Fitting a nanobody to a mixed surface on a histidine kinase

A surface that mixes greasy, polar and charged groups poses an awkward problem for a binder. Covering the greasy parts displaces water, which is usually favorable, but covering their polar neighbors costs energy unless new hydrogen bonds replace the lost ones. This site, on a histidine kinase from Pseudoduganella aquatica (the sequence may represent a single domain), had just such a mixture: methionines and aromatic rings among serines, aspartates and lysines, spread mostly over loops and strands.

The target sequence: MNKNFLAGIVGIFICGGLHAAEHGTEKEAEDLVAKTIAQMKAEGQDKVLAQINSRAAGTELKDLFVFVYDYGGTMLAMGPNKKMVGKNLIDMKDVDGTPLAKGMIDMVKAKGKGWYGPYKFSNPQTSSYEYKKAYCQQAVGETLACVGVYLGDKRPK

The starting binder, a 116-residue nanobody: EVQLVESGGGLVQAGGSLRLFCAASGFTVSNSFMAWLRQAPGKRREWVALIEQFDYTNYADSVKDRFTISRDNAKNTVSLQMNSLKPEDTAIYFCARLEKGGRILWGQGTQVTVSS

Here is the predicted structure of the unmutated complex.
Amino acid sequence: MNKNFLAGIVGIFICGGLHAAEHGTEKEAEDLVAKTIAQMKAEGQDKVLAQINSRAAGTELKDLFVFVYDYGGTMLAMGPNKKMVGKNLIDMKDVDGTPLAKGMIDMVKAKGKGWYGPYKFSNPQTSSYEYKKAYCQQAVGETLACVGVYLGDKRPK
Amino acid sequence: EVQLVESGGGLVQAGGSLRLFCAASGFTVSNSFMAWLRQAPGKRREWVALIEQFDYTNYADSVKDRFTISRDNAKNTVSLQMNSLKPEDTAIYFCARLEKGGRILWGQGTQVTVSS
């Protein structure tokens, strides 16, 4: 990076914040779910739910955030939209009719963990309505922790 | 026939507030996927705010904490409260309904002009 093109390379560093969002990767989503569940087991679920709901450091990364349902479909934690906490969202669907909570819960009950999607959801960092998939894993008891990854505005295969 | 009609635009000083309204006919806004978008001169239309089922809301980073989308099911309207307005918020604001298959029903738009 120490070429005299440099000015362009330095400009790229200076302009790095011009990327509207740095999307989290699938690996980062899986790691964040695993870390969150480990923290729940070590520190208690209620404490970690409060951390997620207060958007504490370590509960979000780039455009990734943790959200938690119980198996009945009640939202237990979602820092970016705390108004949803306490609501039963079992019947929530995206604009194309794809189940959200129910699909994630059914997958976790069948497999324990995995990816669910695609579904559509708004991305506040990019000002667009994008496809997502969510990595979800059974947490403490009959709960699941999830992190969604944005896939862009074209339907993935 | 399904229609969306925006109102409440106008000229406002920087730092001021404005509330936009979107009147829907031919469908109910409750549990509909509704959005506000805007288009500044010479720029592409961009998402501003979205309200999804169960009143799940999302905002563009540029307006987060300044703008609030909400719906009034009794009046069958969606509104956008815009606070702390900046000259860069100047645009035509469109109400939209997001439909299955990626289709979008648009309103005609309402002009918002923020003077410095």
């Amino acid at each position: 990076m120490n070429k005299n093109f440099l000015a362009g390379i330095v400009g790229i560093f200076i302009c790095g914040g011009l990327h509207a969002a740095e999307h989290g990767t699938e690996k980062e989503a899986e790691d964040l779910v695993a870390k969150t569940i480990a923290q729940m087991k070590a520190e208690g679920q209620d404490k970690v739910l409060a951390q997620i709901n207060s958007r504490a450091a370590g509960t979000e990364l780039k455009d990734l955030f943790v959200f938690v349902y119980d198996y009945g479909g009640t939202m237990l934690a979602m820092g970016p939209n705390k108004k949803m906490v306490g609501k039963n969202l079992i019947d929530m669907k995206d604009v194309d009719g794809t189940p959200l909570a129910k699909g994630m819960i059914d997958m976790v009950k069948a497999k324990g963990k995995g990816w669910y999607g695609p579904y559509k959801f708004s991305n506040p960092q990019t000002s667009s309505y994008e496809y997502k998939k969510a990595y979800c894993q059974q947490a403490v008891g009959e709960t699941l922790a999830c992190v969604g990854v944005y896939l862009g505005d074209k339907r993935p295969k | 026939e399904v229609q969306l009609v925006e109102s409440g635009g106008g000229l406002v000083q920087a730092g001021g507030s404005l509330r936009l309204f979107c009147a829907a006919s031919g469908f109910t806004v409750s549990n509909s996927f509704m959005a506000w978008l805007r288009q500044a001169p010479g720029k592409r239309r961009e998402w501003v705010a979205l309200i999804e089922q169960f009143d799940y809301t999302n905002y563009a980073d540029s307006v987060k904490d300044r703008f609030t989308i909400s719906r009034d099911n009794a009046k069958n309207t969606v509104s956008l409260q815009m606070n702390s307005l900046k000259p860069e918020d100047t645009a035509i604001y469109f109400c939209a309904r997001l439909e299955k298959g990626g289709r979008i029903l648009w309103g005609q738009g309402t002009q918002v002009t923020v003077s410095s």

All structures and binding outcomes here were computational predictions, and none was measured. Residues are numbered sequentially along each chain, without an antibody numbering scheme.

In the starting model, the binder's CDR2 loop lay across the target's Met84, Met92, Phe121 and Ser122. Phe33 in CDR1 met the target's Asp94 and Val95, framework residue Trp47 rested on the stretch from Ser127 to Tyr129, and CDR3 reached Tyr129 and Asp96. A script chose the edits, and each candidate was built on and compared with the best design so far, called the current lead.

The first candidate combined D55S in CDR2 with G102L in CDR3, and the modelled interface deteriorated. Position 55 only grazed the target's Met84 before and after. Leu102 reached the target's Lys120, Tyr129 and Asp153, and the binder shifted. Placing a hydrocarbon beside charged groups may have been costly, but the two edits could not be separated. The starting design remained the current lead.

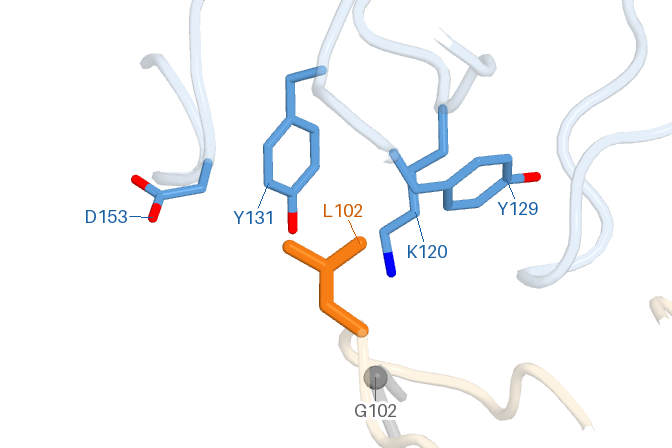
G102L beside the target's Lys120, Tyr129 and Asp153, with the old side chain in gray, the new one in orange and target residues in blue. Throughout, dashed lines are the polar contacts of just the one model drawn; the text follows the consensus of the predictions, so the two can differ.

With Y56R in CDR2, the modelled interface improved. Tyr56 had touched the target's Met78, Asn81, Met84, Met92 and Phe121, whereas the arginine kept only the Met84 and Met92 contacts. Its long hydrocarbon stem can lie against methionine while its charged tip stays in water. The binder also moved, bringing Trp47 onto the target's Ser122, Asn123 and Pro124, so the gain may have come from a better overall fit. Y56R was carried forward.

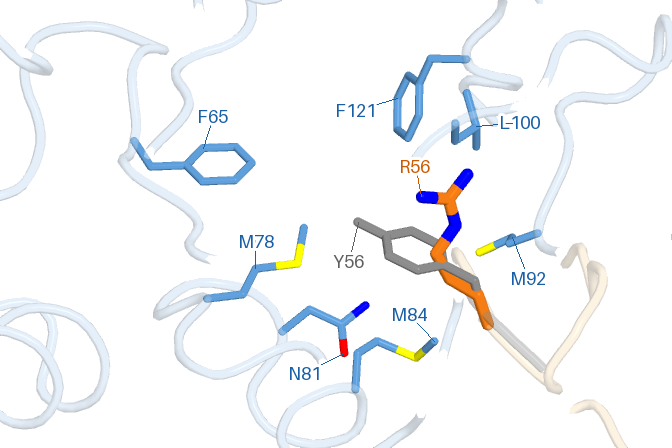
Y56R among the target's Met78, Asn81, Met84, Met92 and Phe121.

F33Q in CDR1 made the modelled interface deteriorate sharply. Phe33 had rested against the target's Asp94 and Val95, and with glutamine the binder could no longer be placed reliably. A polar amide was probably a poor cover for the valine, though there were no dependable new contacts to inspect.

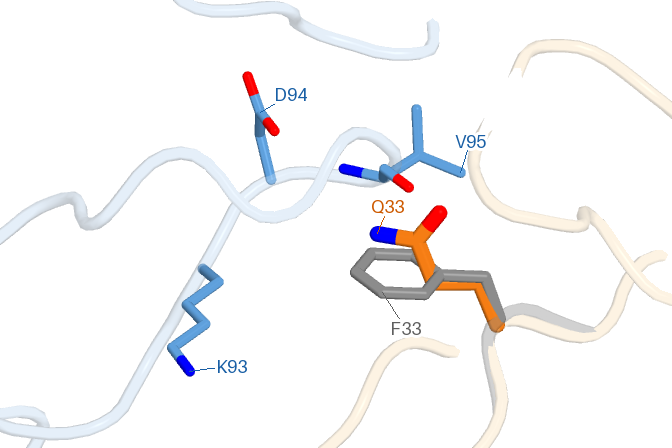
F33Q, overlaid on the earlier design's pose, near the target's Lys93, Asp94 and Val95.

Next came K100I in CDR3, and the modelled interface deteriorated severely. Lys100 had lain against the target's Asp96, while the isoleucine variant had no trustworthy binding arrangement. One plausible reading was that this acidic spot needed a polar neighbor, which isoleucine could not supply.

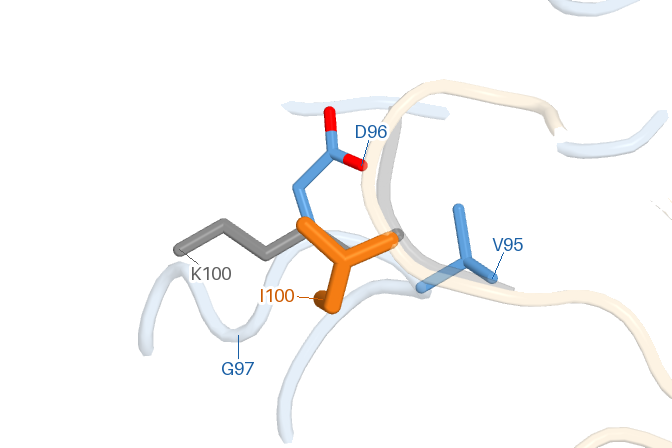
K100I, overlaid on the earlier design's pose, near the target's Val95, Asp96 and Gly97.

Pairing L50I in CDR2 with G102D in CDR3 improved the modelled interface. Ile50 touched the target's Ser122 and Pro124, as leucine had. Gly102 had hardly reached the target, but Asp102 formed a salt bridge with its Lys120 and leaned on its Tyr129. That charge pairing was the more visible explanation, although neither edit was tested alone. Both joined Y56R in the current lead.

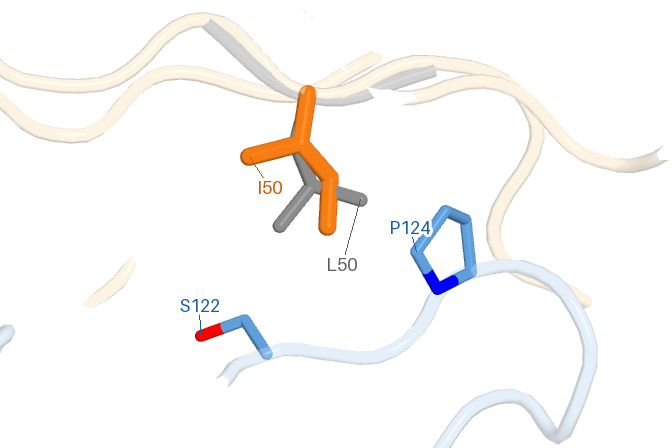
L50I next to the target's Ser122 and Pro124.

The modelled interface deteriorated when I50Q was tried. Gln50 hydrogen-bonded to the target's Ser122 and touched Tyr129, but gave up isoleucine's packing on Ser122 and Pro124, and the binder's Trp47 lost contact with the target's Asn123 and Ser128. A new hydrogen bond often just replaces one to water, and here it apparently did not repay the lost nonpolar fit.

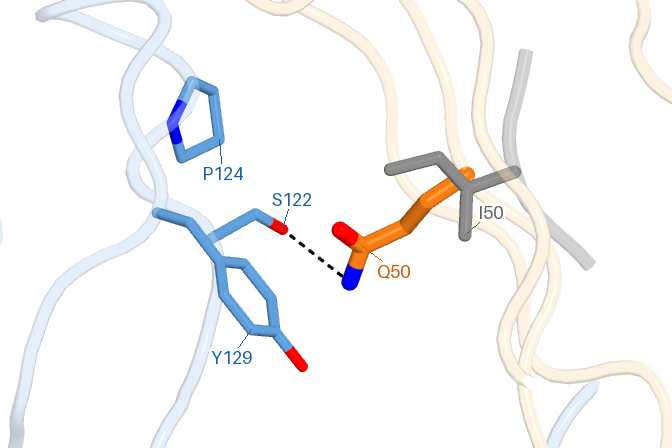
I50Q with the target's Ser122, Pro124 and Tyr129.

K100H left the modelled interface essentially unchanged. Histidine sat against the target's Asp96 just as lysine had. Histidine is polar but usually neutral, so this result and the isoleucine one together suggested that polarity mattered more here than a full positive charge. The current lead kept Lys100.

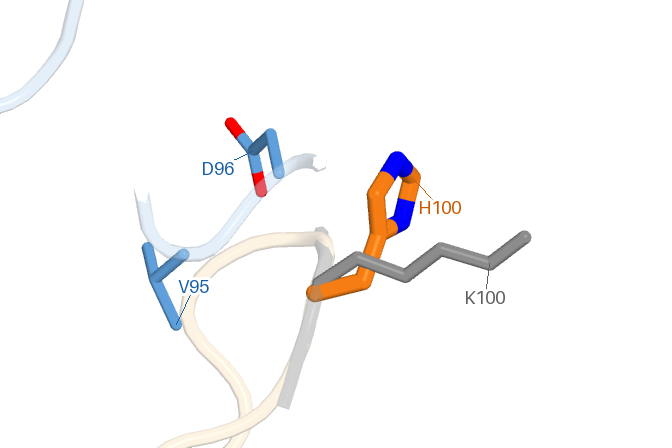
K100H beside the target's Val95 and Asp96.

L98R in CDR3 brought a large deterioration in the modelled interface. Leu98 had only brushed the target's Val95, Ser122 and Tyr129. Arginine pressed against Val95 and Tyr129 and hydrogen-bonded to the tyrosine, while the binder's Trp47 lost its hold on the target's Asn123, Ser127 and Ser128. A long, charged side chain may have crowded this spot and disturbed the packing nearby.

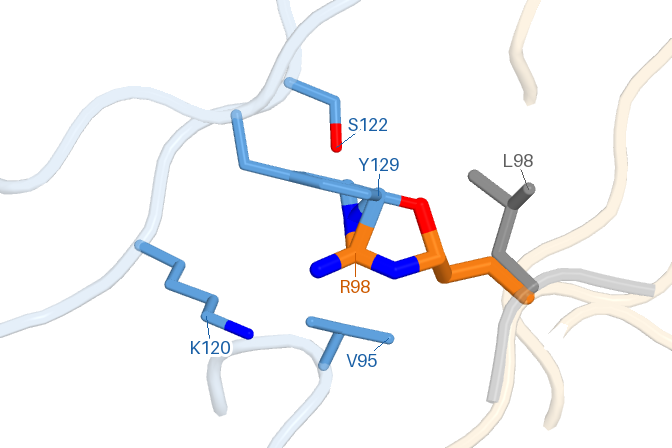
L98R among the target's Val95, Lys120, Ser122 and Tyr129.

A candidate carrying N58D in CDR2 and G101L in CDR3 left the modelled interface about where it was. Asp58 traded asparagine's contacts with the target's Phe121 and Pro124 for packing and a hydrogen bond at Ser122. Position 101 still bonded to the target's Asp96 through its backbone, an interaction that needs no particular side chain. Neither edit was kept.

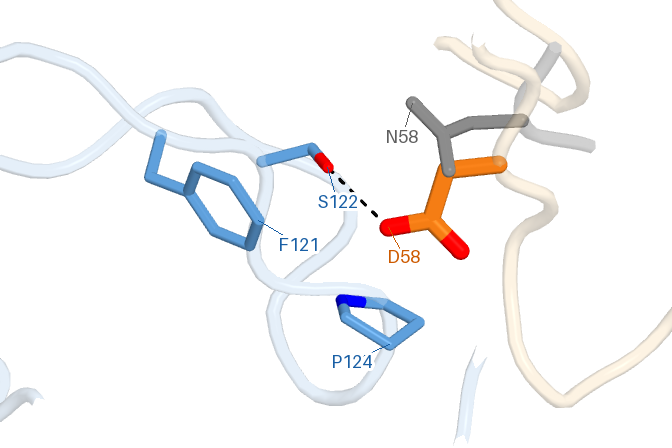
N58D near the target's Phe121, Ser122 and Pro124.

When F33M was combined with L98D, the modelled interface deteriorated greatly. Both original residues had faced the target's Val95, and the new pair yielded no reliable docked structure. Losing the ring at 33 or putting a carboxylate near valine could each have contributed, so this candidate said little about methionine alone.

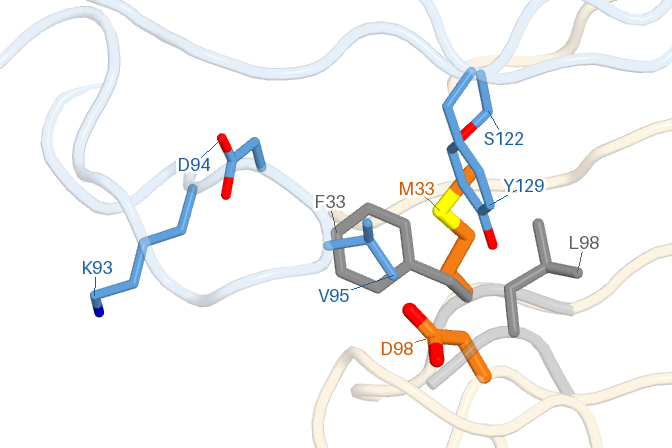
F33M and L98D, overlaid on the earlier design's pose, near the target's Asp94, Val95, Ser122 and Tyr129.

L98I made no appreciable difference to the modelled interface. Isoleucine sat more firmly on the target's Tyr129 than leucine had, while the binder's Asp102 lost its contact with that ring. A nonpolar side chain of the same size seemed acceptable here, and Leu98 stayed in the current lead.

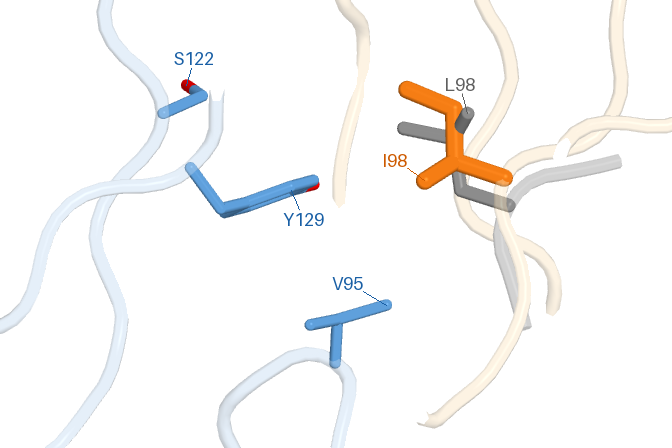
L98I with the target's Val95, Ser122 and Tyr129.

The modelled interface deteriorated steeply with F54V in CDR2 and D102W in CDR3. Val54 still touched the target's Leu89 and Met92, but lost Phe54's contact with Asp91 and its backbone hydrogen bond to Lys87. Trp102 spread over the target's Lys120, Tyr129, Glu130, Tyr131 and Asp153 at the expense of the salt bridge, and the binder shifted. Either edit could have been responsible, and the tryptophan's broad footprint did not rescue the pair.

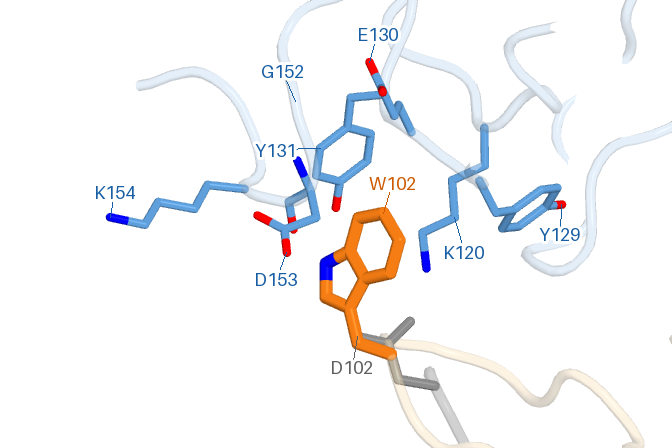
D102W against the target's Lys120, Tyr129, Glu130, Tyr131 and Asp153.

L98V together with D102Y also caused a large deterioration in the modelled interface. Val98 packed against the target's Val95 and Tyr129, and Tyr102 touched those residues as well as Asp96 and Lys120. As with tryptophan, the salt bridge to Lys120 was gone. That shared loss suggested the charge pair was worth more than added bulk, though each candidate carried a second edit.

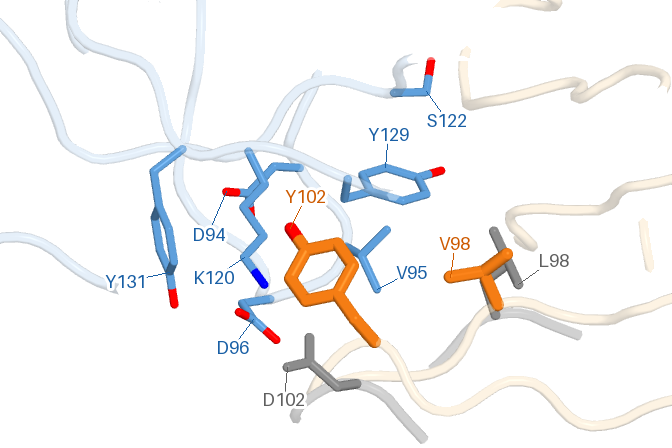
L98V and D102Y among the target's Val95, Asp96, Lys120 and Tyr129.

After R56P, the modelled interface deteriorated markedly. Proline touched the target's Met84 and Met92 just as arginine had, so the contacts at this position did not explain the result. Unlike arginine or tyrosine, proline restricts the backbone and lacks an amide hydrogen. It may have strained CDR2, which would fit the binder's Trp47 and Ile50 both leaving the target's Pro124.

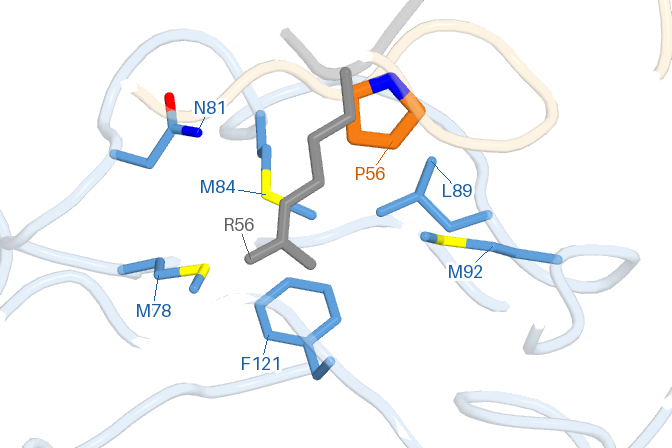
R56P near the target's Met84, Leu89, Met92 and Phe121.

F33R led to a severe deterioration of the modelled interface. Arginine kept phenylalanine's contact with the target's Val95 and added hydrogen bonds to the backbone of Lys93 and Asp94. Those bonds looked attractive, but alongside the glutamine result, the outcome suggested that a polar group was expensive to bury here even when it found partners.

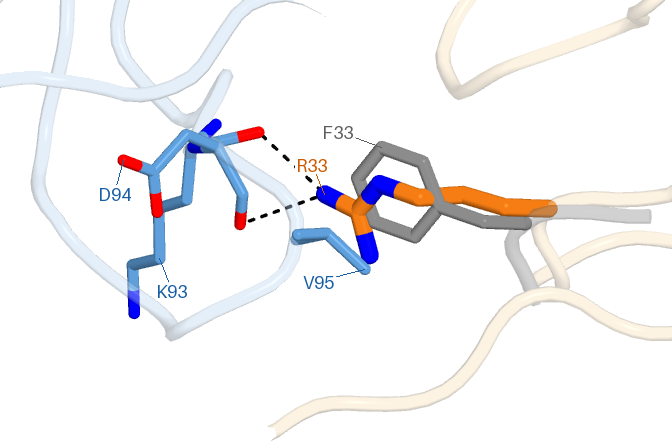
F33R beside the target's Lys93, Asp94 and Val95.

With I50R, the modelled interface deteriorated heavily. Arginine hydrogen-bonded to the target's Ser122 but lost isoleucine's packing, and the binder's Trp47 came away from the target's Ser122, Asn123 and Pro124. This resembled the glutamine trade at the same position, probably made worse by extra length and a charge with no acidic partner.

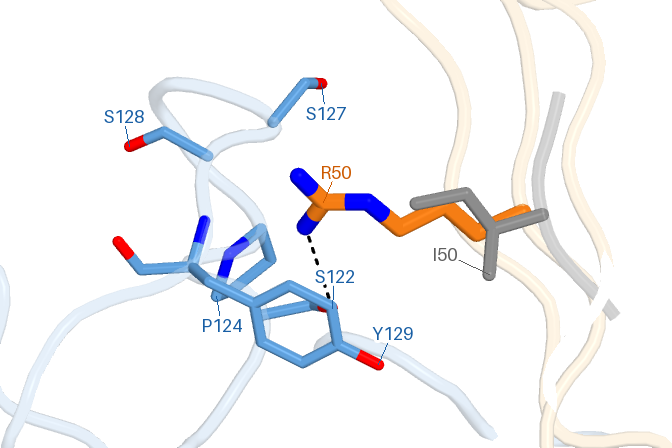
I50R facing the target's Ser122, Pro124, Ser127 and Tyr129.

The edit F33I improved the modelled interface. Isoleucine kept the contact with the target's Val95, left Asp94 and reached Tyr129. The binder shifted so that Ile50 also met the target's Ser127 and Tyr129 and Glu52 bonded to the backbone of Ser122, while Trp47 moved off Ser122, Asn123 and Pro124. A compact, branched hydrocarbon apparently preserved the nonpolar cover while allowing a better seat. F33I entered the current lead.

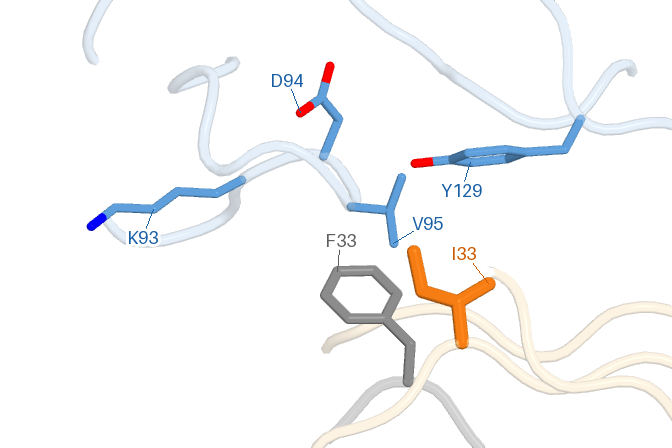
F33I with the target's Asp94, Val95 and Tyr129.

Trimming position 50 with I50V made the modelled interface deteriorate. Valine still touched the target's Ser122 and Ser127 but no longer reached Tyr129. It is one carbon smaller than isoleucine, so the position seemed to need enough length as well as nonpolar character. Ile50 was retained.

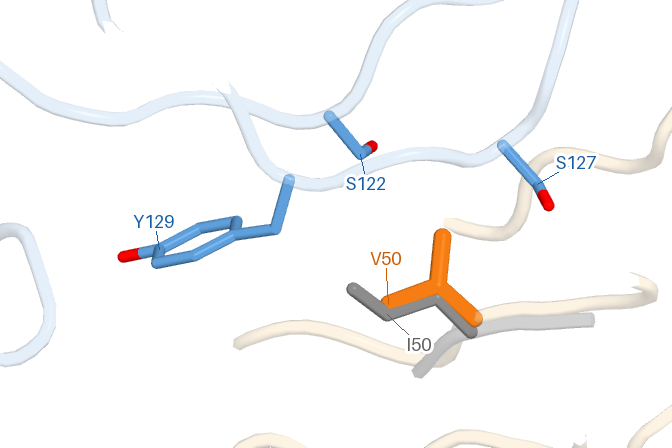
I50V next to the target's Ser122, Ser127 and Tyr129.

The best design overall carried F33I, L50I, Y56R and G102D. Its modelled interface was greatly improved over the start and was predicted with confidence.

Its sequence: EVQLVESGGGLVQAGGSLRLFCAASGFTVSNSIMAWLRQAPGKRREWVAIIEQFDRTNYADSVKDRFTISRDNAKNTVSLQMNSLKPEDTAIYFCARLEKGDRILWGQGTQVTVSS

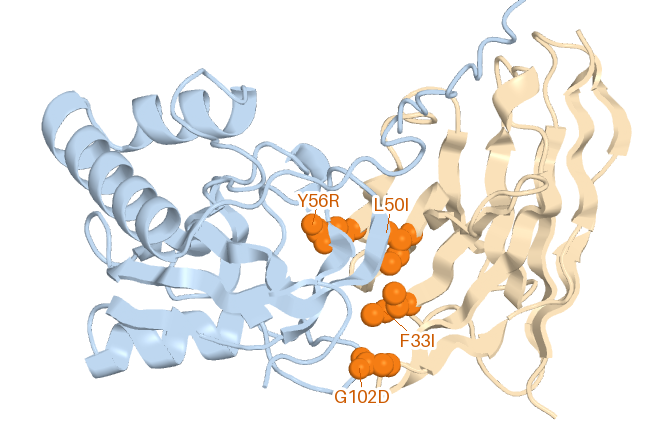
The whole final complex, with the target in pale blue, the binder in pale orange and side chains that differ from the start as orange spheres.

Taken together, the predictions favored a compact nonpolar cluster at binder positions 33, 50 and 98, gathered around the target's Tyr129 and extending to Val95 and Ser122. Isoleucine did best at 33 and was the retained choice at 50, while leucine and isoleucine served equally at 98. Arginine fared badly at all three, as did glutamine at 33 and 50, and valine appeared too short at 50.

Around that cluster, the predictions favored polar partners. Arginine suited position 56, where in the final model it lay against the target's Asn81, Met84 and Phe121 and hydrogen-bonded to Asn81 and Ser122, while proline was a poor choice. The binder's Glu52 and Asn58 also bonded to the target's Ser122, with Phe54 covering its Leu89 and Met92 and Trp47 resting on its Ser127 and Ser128. Near the target's Asp96, position 100 accepted lysine or histidine but not isoleucine. At 102, the evidence came only from paired edits, but it pointed away from bulky leucine, tryptophan or tyrosine and toward a small acidic side chain that could pair with the target's Lys120.